Student: The target is ThiamineS protein from bacteria, or one domain of it: MEVKVRLFATLRDGRGKELMLDLPGEVTPERIINELDIPQKEIAILLINGRDGTFSTILKEEDTVSLFPPVGGG

The starting design is a 76-residue minibinder: PSRREYSRQLIEIMRQNLGSARRMLRDLKRFVRKAYREAPRRIADTFNDGYELAKSMLNGGQSPRSVVRKLKVLLL

Predicted starting complex, target first:
Amino acid sequence: MEVKVRLFATLRDGRGKELMLDLPGEVTPERIINELDIPQKEIAILLINGRDGTFSTILKEEDTVSLFPPVGGG
Amino acid sequence: PSRREYSRQLIEIMRQNLGSARRMLRDLKRFVRKAYREAPRRIADTFNDGYELAKSMLNGGQSPRSVVRKLKVLLL
């Protein structure tokens, strides 16, 4: 299954702005952040195709997940 | 101008455009272009991420009011 992941702000560091992930089996945002080594606490906003999602939402082929961190001091 | 001043300007733009997604995106993009001309890159990048959030939400069918709520979470 292929999904597009958009990363914003500091989440891009060492990872890039946009990734295509091709993962076997069921894909959720929780699985995506584990693959990318992003702690769940670093995600303030999670969008699936522009709408609010959950970390347990089962993604479909060609879904886009956008991940935004909290804004804050360093 | 400080990040706080840009945040104040952002709030006003959101307030003025609750009735039109198209106008909200236009004015937010314009605001971000201004930030790239005037502010440190780090500050301008922060507001550009806000614009990309708004664009994603509105293109996904969410309302301008929902965008305001999320931008407050992200930026304010």

How does it sit on the target?

Tutor: All structures and binding outcomes here are computational estimates, and none has been measured. The binder docks through helices 3 and 4. Its L53, M57, V73 and L74 cover a hydrophobic surface formed by target I45, L47, F68 and V71. Binder D49, E52 and K70 form salt bridges with target R12, R6 and D52, respectively, while binder S56, G60 and Q62 add hydrogen bonds.

Student: With the start as our baseline, the first trial changes F to M at position 47 and L to F at position 74. Does predicted binding go down?

Tutor: No, it goes up, and both changes enter the baseline. Position 47, on helix 3, has no lasting target contact either way. On helix 4, F74 meets target I45, F68 and V71, as leucine does. The larger ring may fill that patch better, but this trial cannot divide the credit.

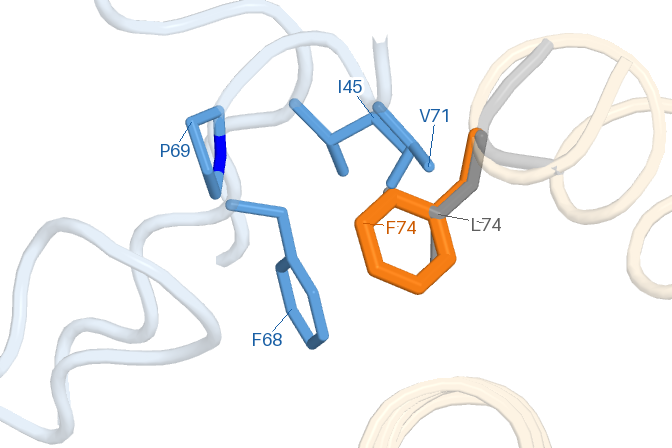
L to F at position 74 near target I45, F68, P69 and V71, with the old side chain gray, the new one orange and target residues blue. Here and below, any dashes link polar atoms that lie close in one sampled model; the discussion ignores those that don't recur across predictions.

Student: A quick check on R to M at position 3: gain, loss or wash?

Tutor: A predicted wash, so the baseline stays. This helix 1 position loses its packing against target V71, while binder T46 picks up that contact, perhaps compensating.

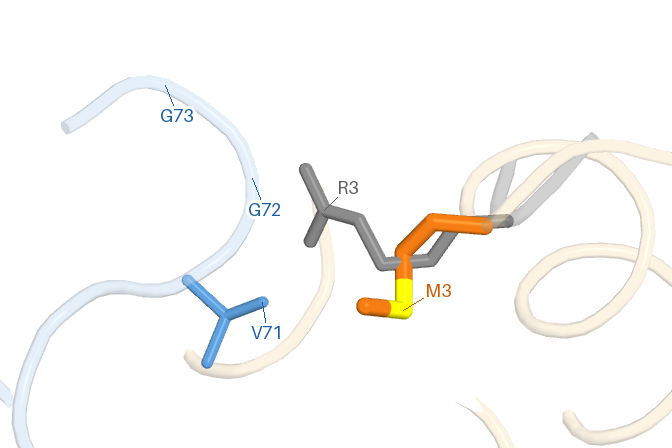
R to M at position 3, near target V71, G72 and G73.

Student: How does R to Y at position 42 stack up against the baseline?

Tutor: Roughly level in predicted binding, and it is not kept. Neither side chain at this helix 3 position holds on to the target, so the ring seems to have little to work with.

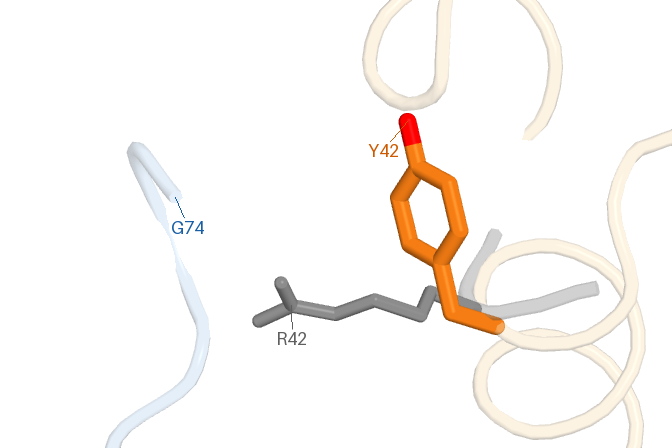
R to Y at position 42, with target G74.

Student: Is binding worse with R to V at position 3 plus M to H at position 57?

Tutor: Yes, it is predicted to be far worse, so neither stays. Valine gives up the contact with target V71. On helix 3, histidine trades packing against target L47 for a hydrogen bond to the target's G50 backbone, and binder Q62 loses its own bond there. Since position 3 tolerates methionine, histidine is the likelier cause, though it is not tested alone.

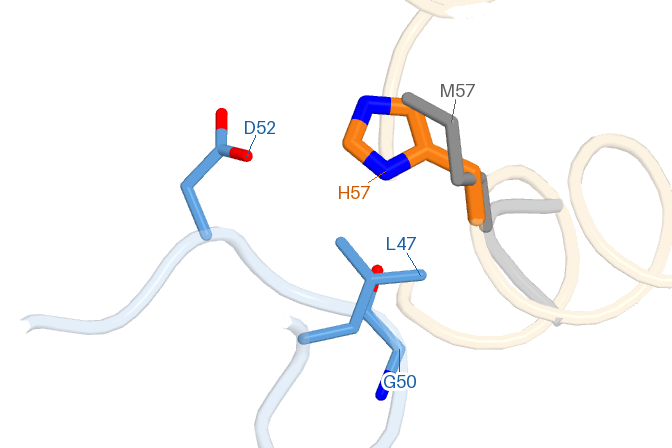
M to H at position 57, beside target L47, G50 and D52.

Student: After M to L at position 57, does binding fall?

Tutor: Yes, predicted binding falls, and the baseline is unchanged. Leucine still rests on target L47, but binder L53 loses that contact and binder S56 loses its hydrogen bond to target R6. The branched side chain may fit awkwardly and displace its neighbours.

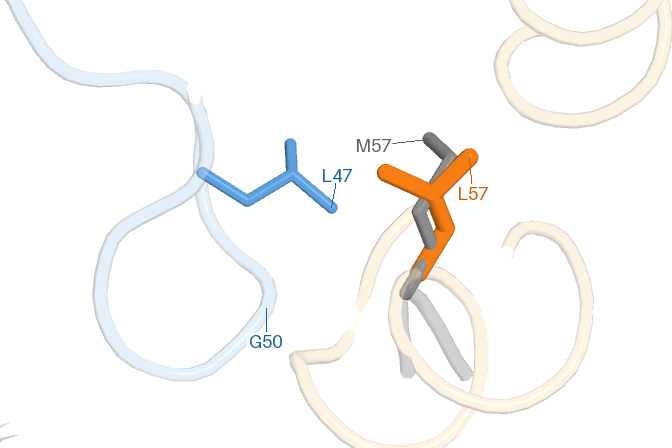
M to L at position 57, beside target L47 and G50.

Student: K to E at position 70 with F to Y at position 74: gain, loss or wash?

Tutor: A predicted loss, so both are dropped. Glutamate replaces the salt bridge to target D52 with a close pairing of negative charges. Tyrosine keeps the ring's packing and adds a hydrogen bond to the target's P69 backbone, while binder D49 lets go of target F8, A9 and R12. Repulsion is a plausible cause, but the changes are not separated.

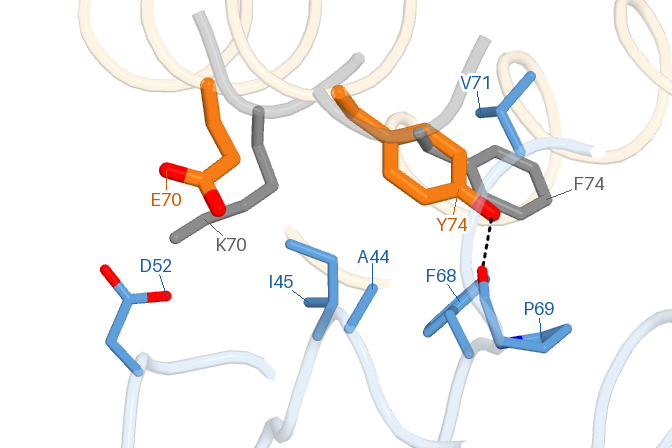
K to E at position 70 and F to Y at position 74, near target I45, D52, F68, P69 and V71.

Student: How does M to S at position 57 compare with the baseline?

Tutor: It comes out ahead in the predictions and becomes the baseline. Serine only grazes target L47 and G50, yet binder K70 now packs against target L47, and binder V73 against target I45. Binder F74 exchanges target I45 for P69. A small residue here may let helix 4 settle more snugly.

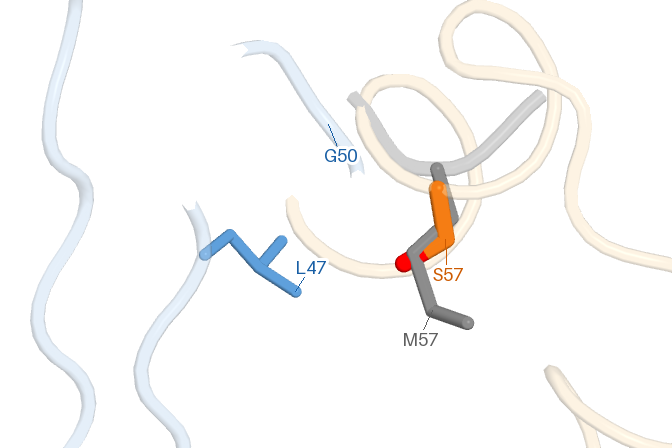
M to S at position 57, beside target L47 and G50.

Student: Is the variant with T to S at position 46 and E to K at position 52 a worse binder?

Tutor: Yes, far worse by prediction, and it is set aside. Both changes lie on helix 3. Serine lacks threonine's methyl group and loses the packing against target V71. Lysine still touches target F8 but cannot form the salt bridge to target R6, and may repel that arginine. Either change could contribute.

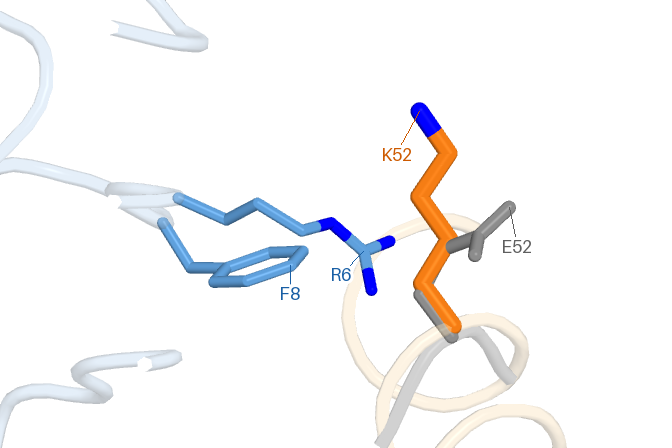
E to K at position 52, beside target R6 and F8.

Student: Does V to I at position 73 lower binding?

Tutor: No, predicted binding stays level, and valine remains. Both side chains reach from helix 4 to target I45. Binder L53 loses its contact there, and the extra carbon brings no apparent benefit.

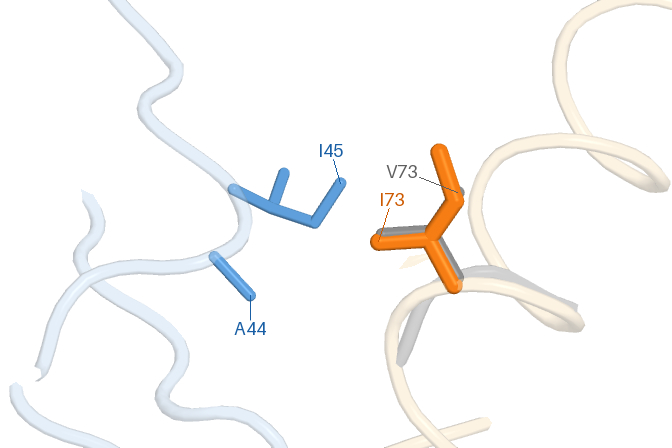
V to I at position 73, beside target A44 and I45.

Student: Is M to A at position 14 a gain, a loss or a wash?

Tutor: A predicted gain, and it joins the baseline. Neither residue at this helix 1 position makes steady contact with the target, and binder L53 loses its packing against target I45. The contacts do not explain this improvement.

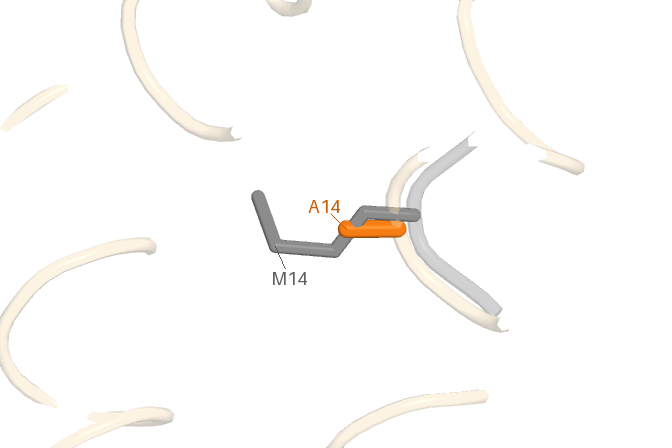
M to A at position 14, with no target residue close enough to draw.

Student: Where does E to M at position 52 stand against the baseline?

Tutor: About level in computed binding, so glutamate stays. Methionine gives up the salt bridge to target R6 but still lies against target F8. That suggests the bridge is dispensable, and that the earlier lysine variant suffers from more than its absence.

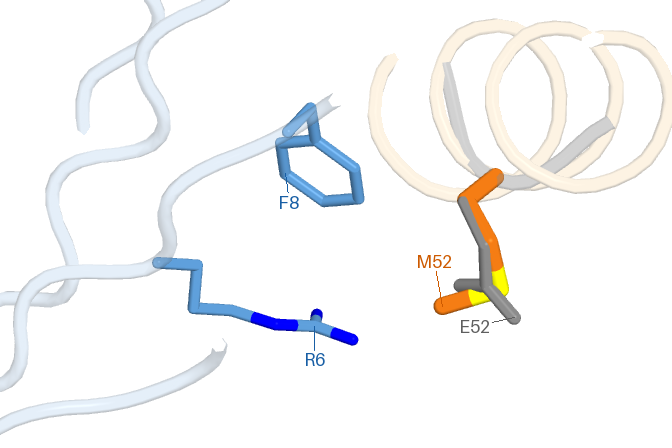
E to M at position 52, beside target R6 and F8.

Student: Is D to V at position 49 worse than the baseline?

Tutor: Yes, it is predicted to bind worse and is not kept. From helix 3, aspartate contacts target F8, hydrogen-bonds to the target's A9 backbone and pairs with target R12. Valine merely leans on A9, its side chain unable to supply the polar interactions this site seems to need.

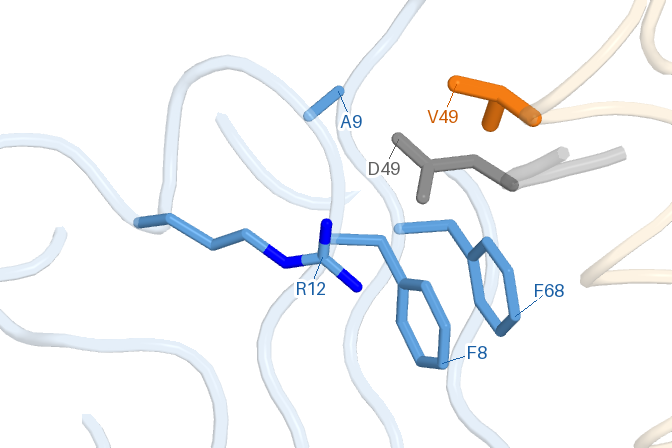
D to V at position 49, near target F8, A9, R12 and F68.

Student: After R to E at position 42, does binding drop?

Tutor: No, it holds level in the model, and the baseline stands. Arginine only brushes target T10, and glutamate has no stable contact. The position is probably too peripheral for its charge to matter.

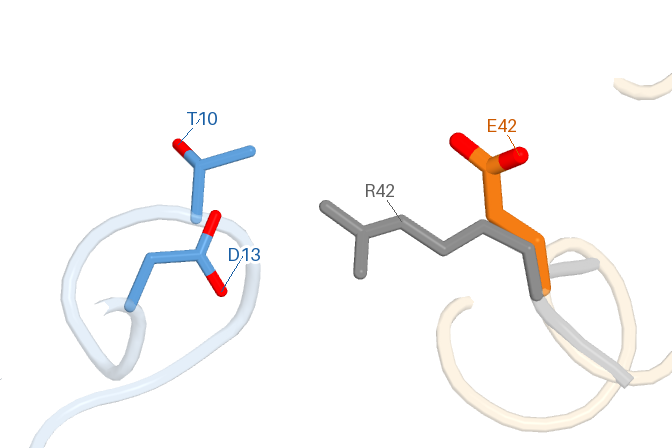
R to E at position 42, near target T10 and D13.

Student: What about F to R at position 74: gain, loss or wash?

Tutor: A large predicted loss, so phenylalanine stays. In this baseline its ring nestles among target A9, F68, P69 and V71, and its backbone hydrogen-bonds to that of V71. Arginine keeps only the V71 packing and adds a hydrogen bond to the P69 backbone. A flexible, charged side chain appears to cover this hydrophobic patch poorly.

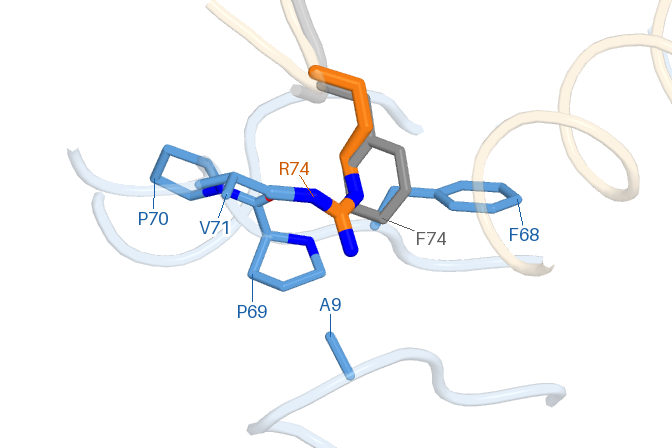
F to R at position 74, among target A9, F68, P69, P70 and V71.

Student: How does L to S at position 75 measure up?

Tutor: It falls behind the baseline in predicted binding and is dropped. Leucine, on helix 4, only skims target V71 and G72, and serine makes no steady contact. Neighbouring binder F74 loses target A9 and P69, so leucine may help position that ring.

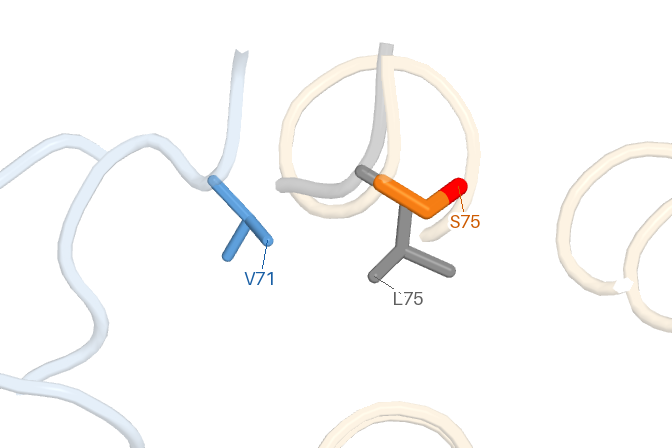
L to S at position 75, near target V71.

Student: Is binding poorer with D to E at position 49 and Q to D at position 62?

Tutor: Yes, much poorer in the predictions, and neither is carried forward. Glutamate preserves the interactions with target F8, A9 and R12. In the binder's loop, aspartate loses glutamine's hydrogen bond to the target's G50 backbone and puts negative charge near target D52, although binder R69 gains a salt bridge there. That makes position 62 the likelier cause, without clearing position 49.

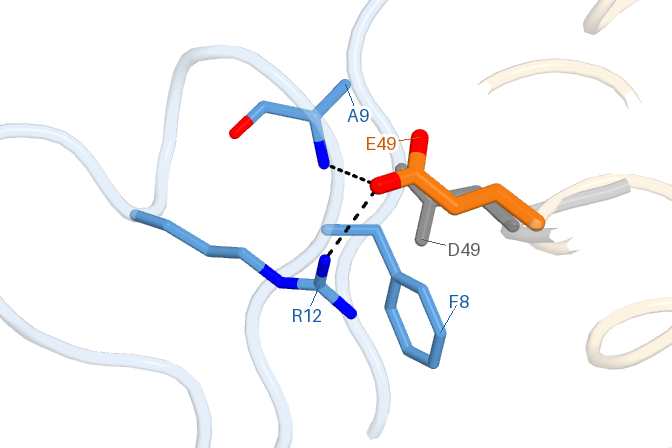
D to E at position 49, beside target F8, A9 and R12.

Student: Does binding go down with L to Q at position 76?

Tutor: No, it is expected to stay level, and leucine is retained. Either residue at the binder's tip makes only glancing contact with target G72, so polarity probably matters little there.

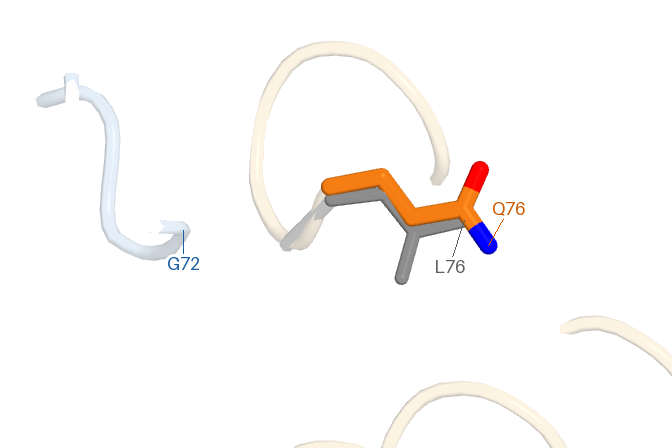
L to Q at position 76, near target G72.

Student: And L to R at position 75: gain, loss or wash?

Tutor: A large computed loss, leaving the baseline as it is. Arginine just brushes target V71, while binder R3 loses that residue and binder F74 loses target A9. As with serine, a polar replacement may unsettle nearby packing, though these contacts hardly explain so large a drop.

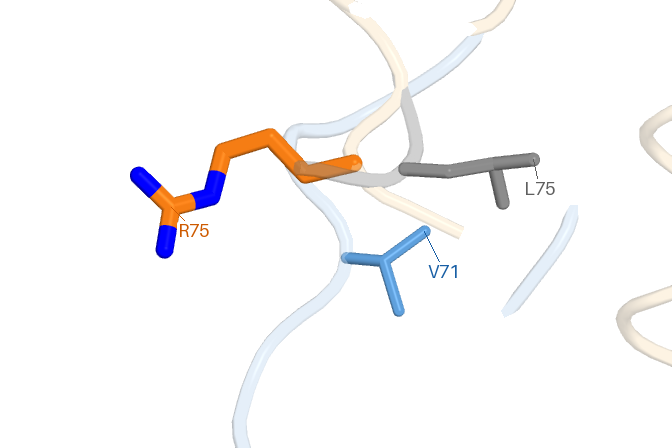
L to R at position 75, near target V71.

Student: How does L to F at position 53 fare against the baseline?

Tutor: It is predicted to be far behind, so leucine stays. From helix 3, the ring reaches target I45 in addition to L47 and F68. However, binder K70 loses its packing against target I45 and L47, and binder F74 loses target A9. The added bulk probably crowds its neighbours off the surface.

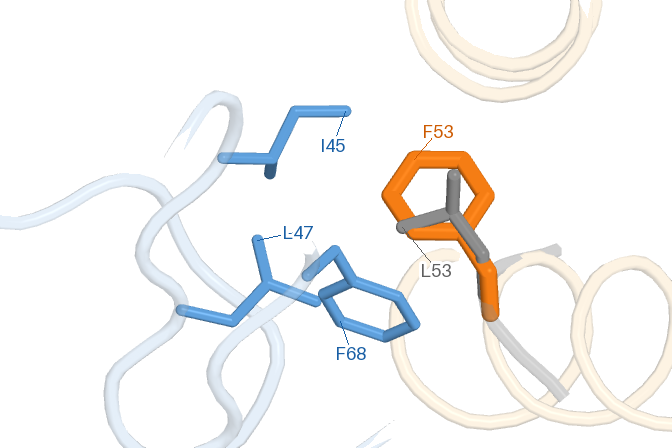
L to F at position 53, beside target I45, L47 and F68.

Student: Which design is best overall?

Tutor: The predictions favor this one: PSRREYSRQLIEIARQNLGSARRMLRDLKRFVRKAYREAPRRIADTMNDGYELAKSSLNGGQSPRSVVRKLKVFLL

It carries M to A at position 14, F to M at position 47, M to S at position 57 and L to F at position 74. Its predicted binding is far better than the start's, and its interface is modelled with confidence.

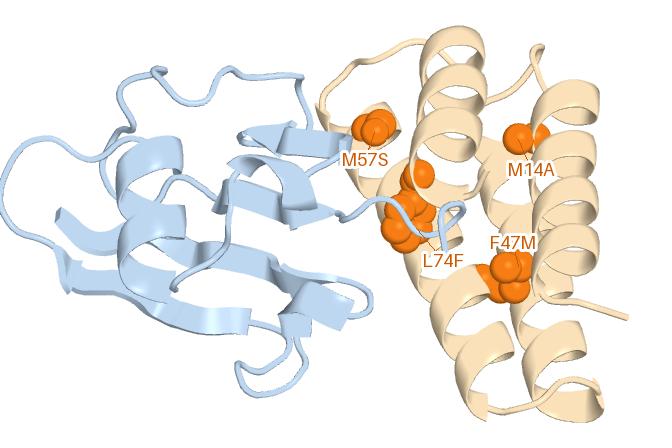
The final complex, with the target pale blue, the binder pale orange and side chains that differ from the start as orange spheres.

Student: So what does this target want from a binder?

Tutor: The predictions favor a closely fitted hydrophobic centre: phenylalanine at binder position 74 against target A9, F68, P69 and V71, leucine at 53 against target L47 and F68, and valine or isoleucine at 73 against target I45. They also favor serine at 57, leucine at 75 and alanine at 14, which seem to act indirectly.

Around that centre, they favor aspartate at 49 facing target R12, lysine at 70 facing target D52 and glutamine at 62 bonding to the target's G50 backbone, though the evidence for 70 and 62 comes from paired changes. Binder positions 42 and 76 accept the replacements tried, and 3 and 52 accept methionine.

In the binder, the predictions argue against extra bulk at 53, leucine at 57, valine at 49, arginine at 74 and polar residues at 75. Less certainly, they also disfavor histidine at 57, negative charge beside target D52 and positive charge beside target R6.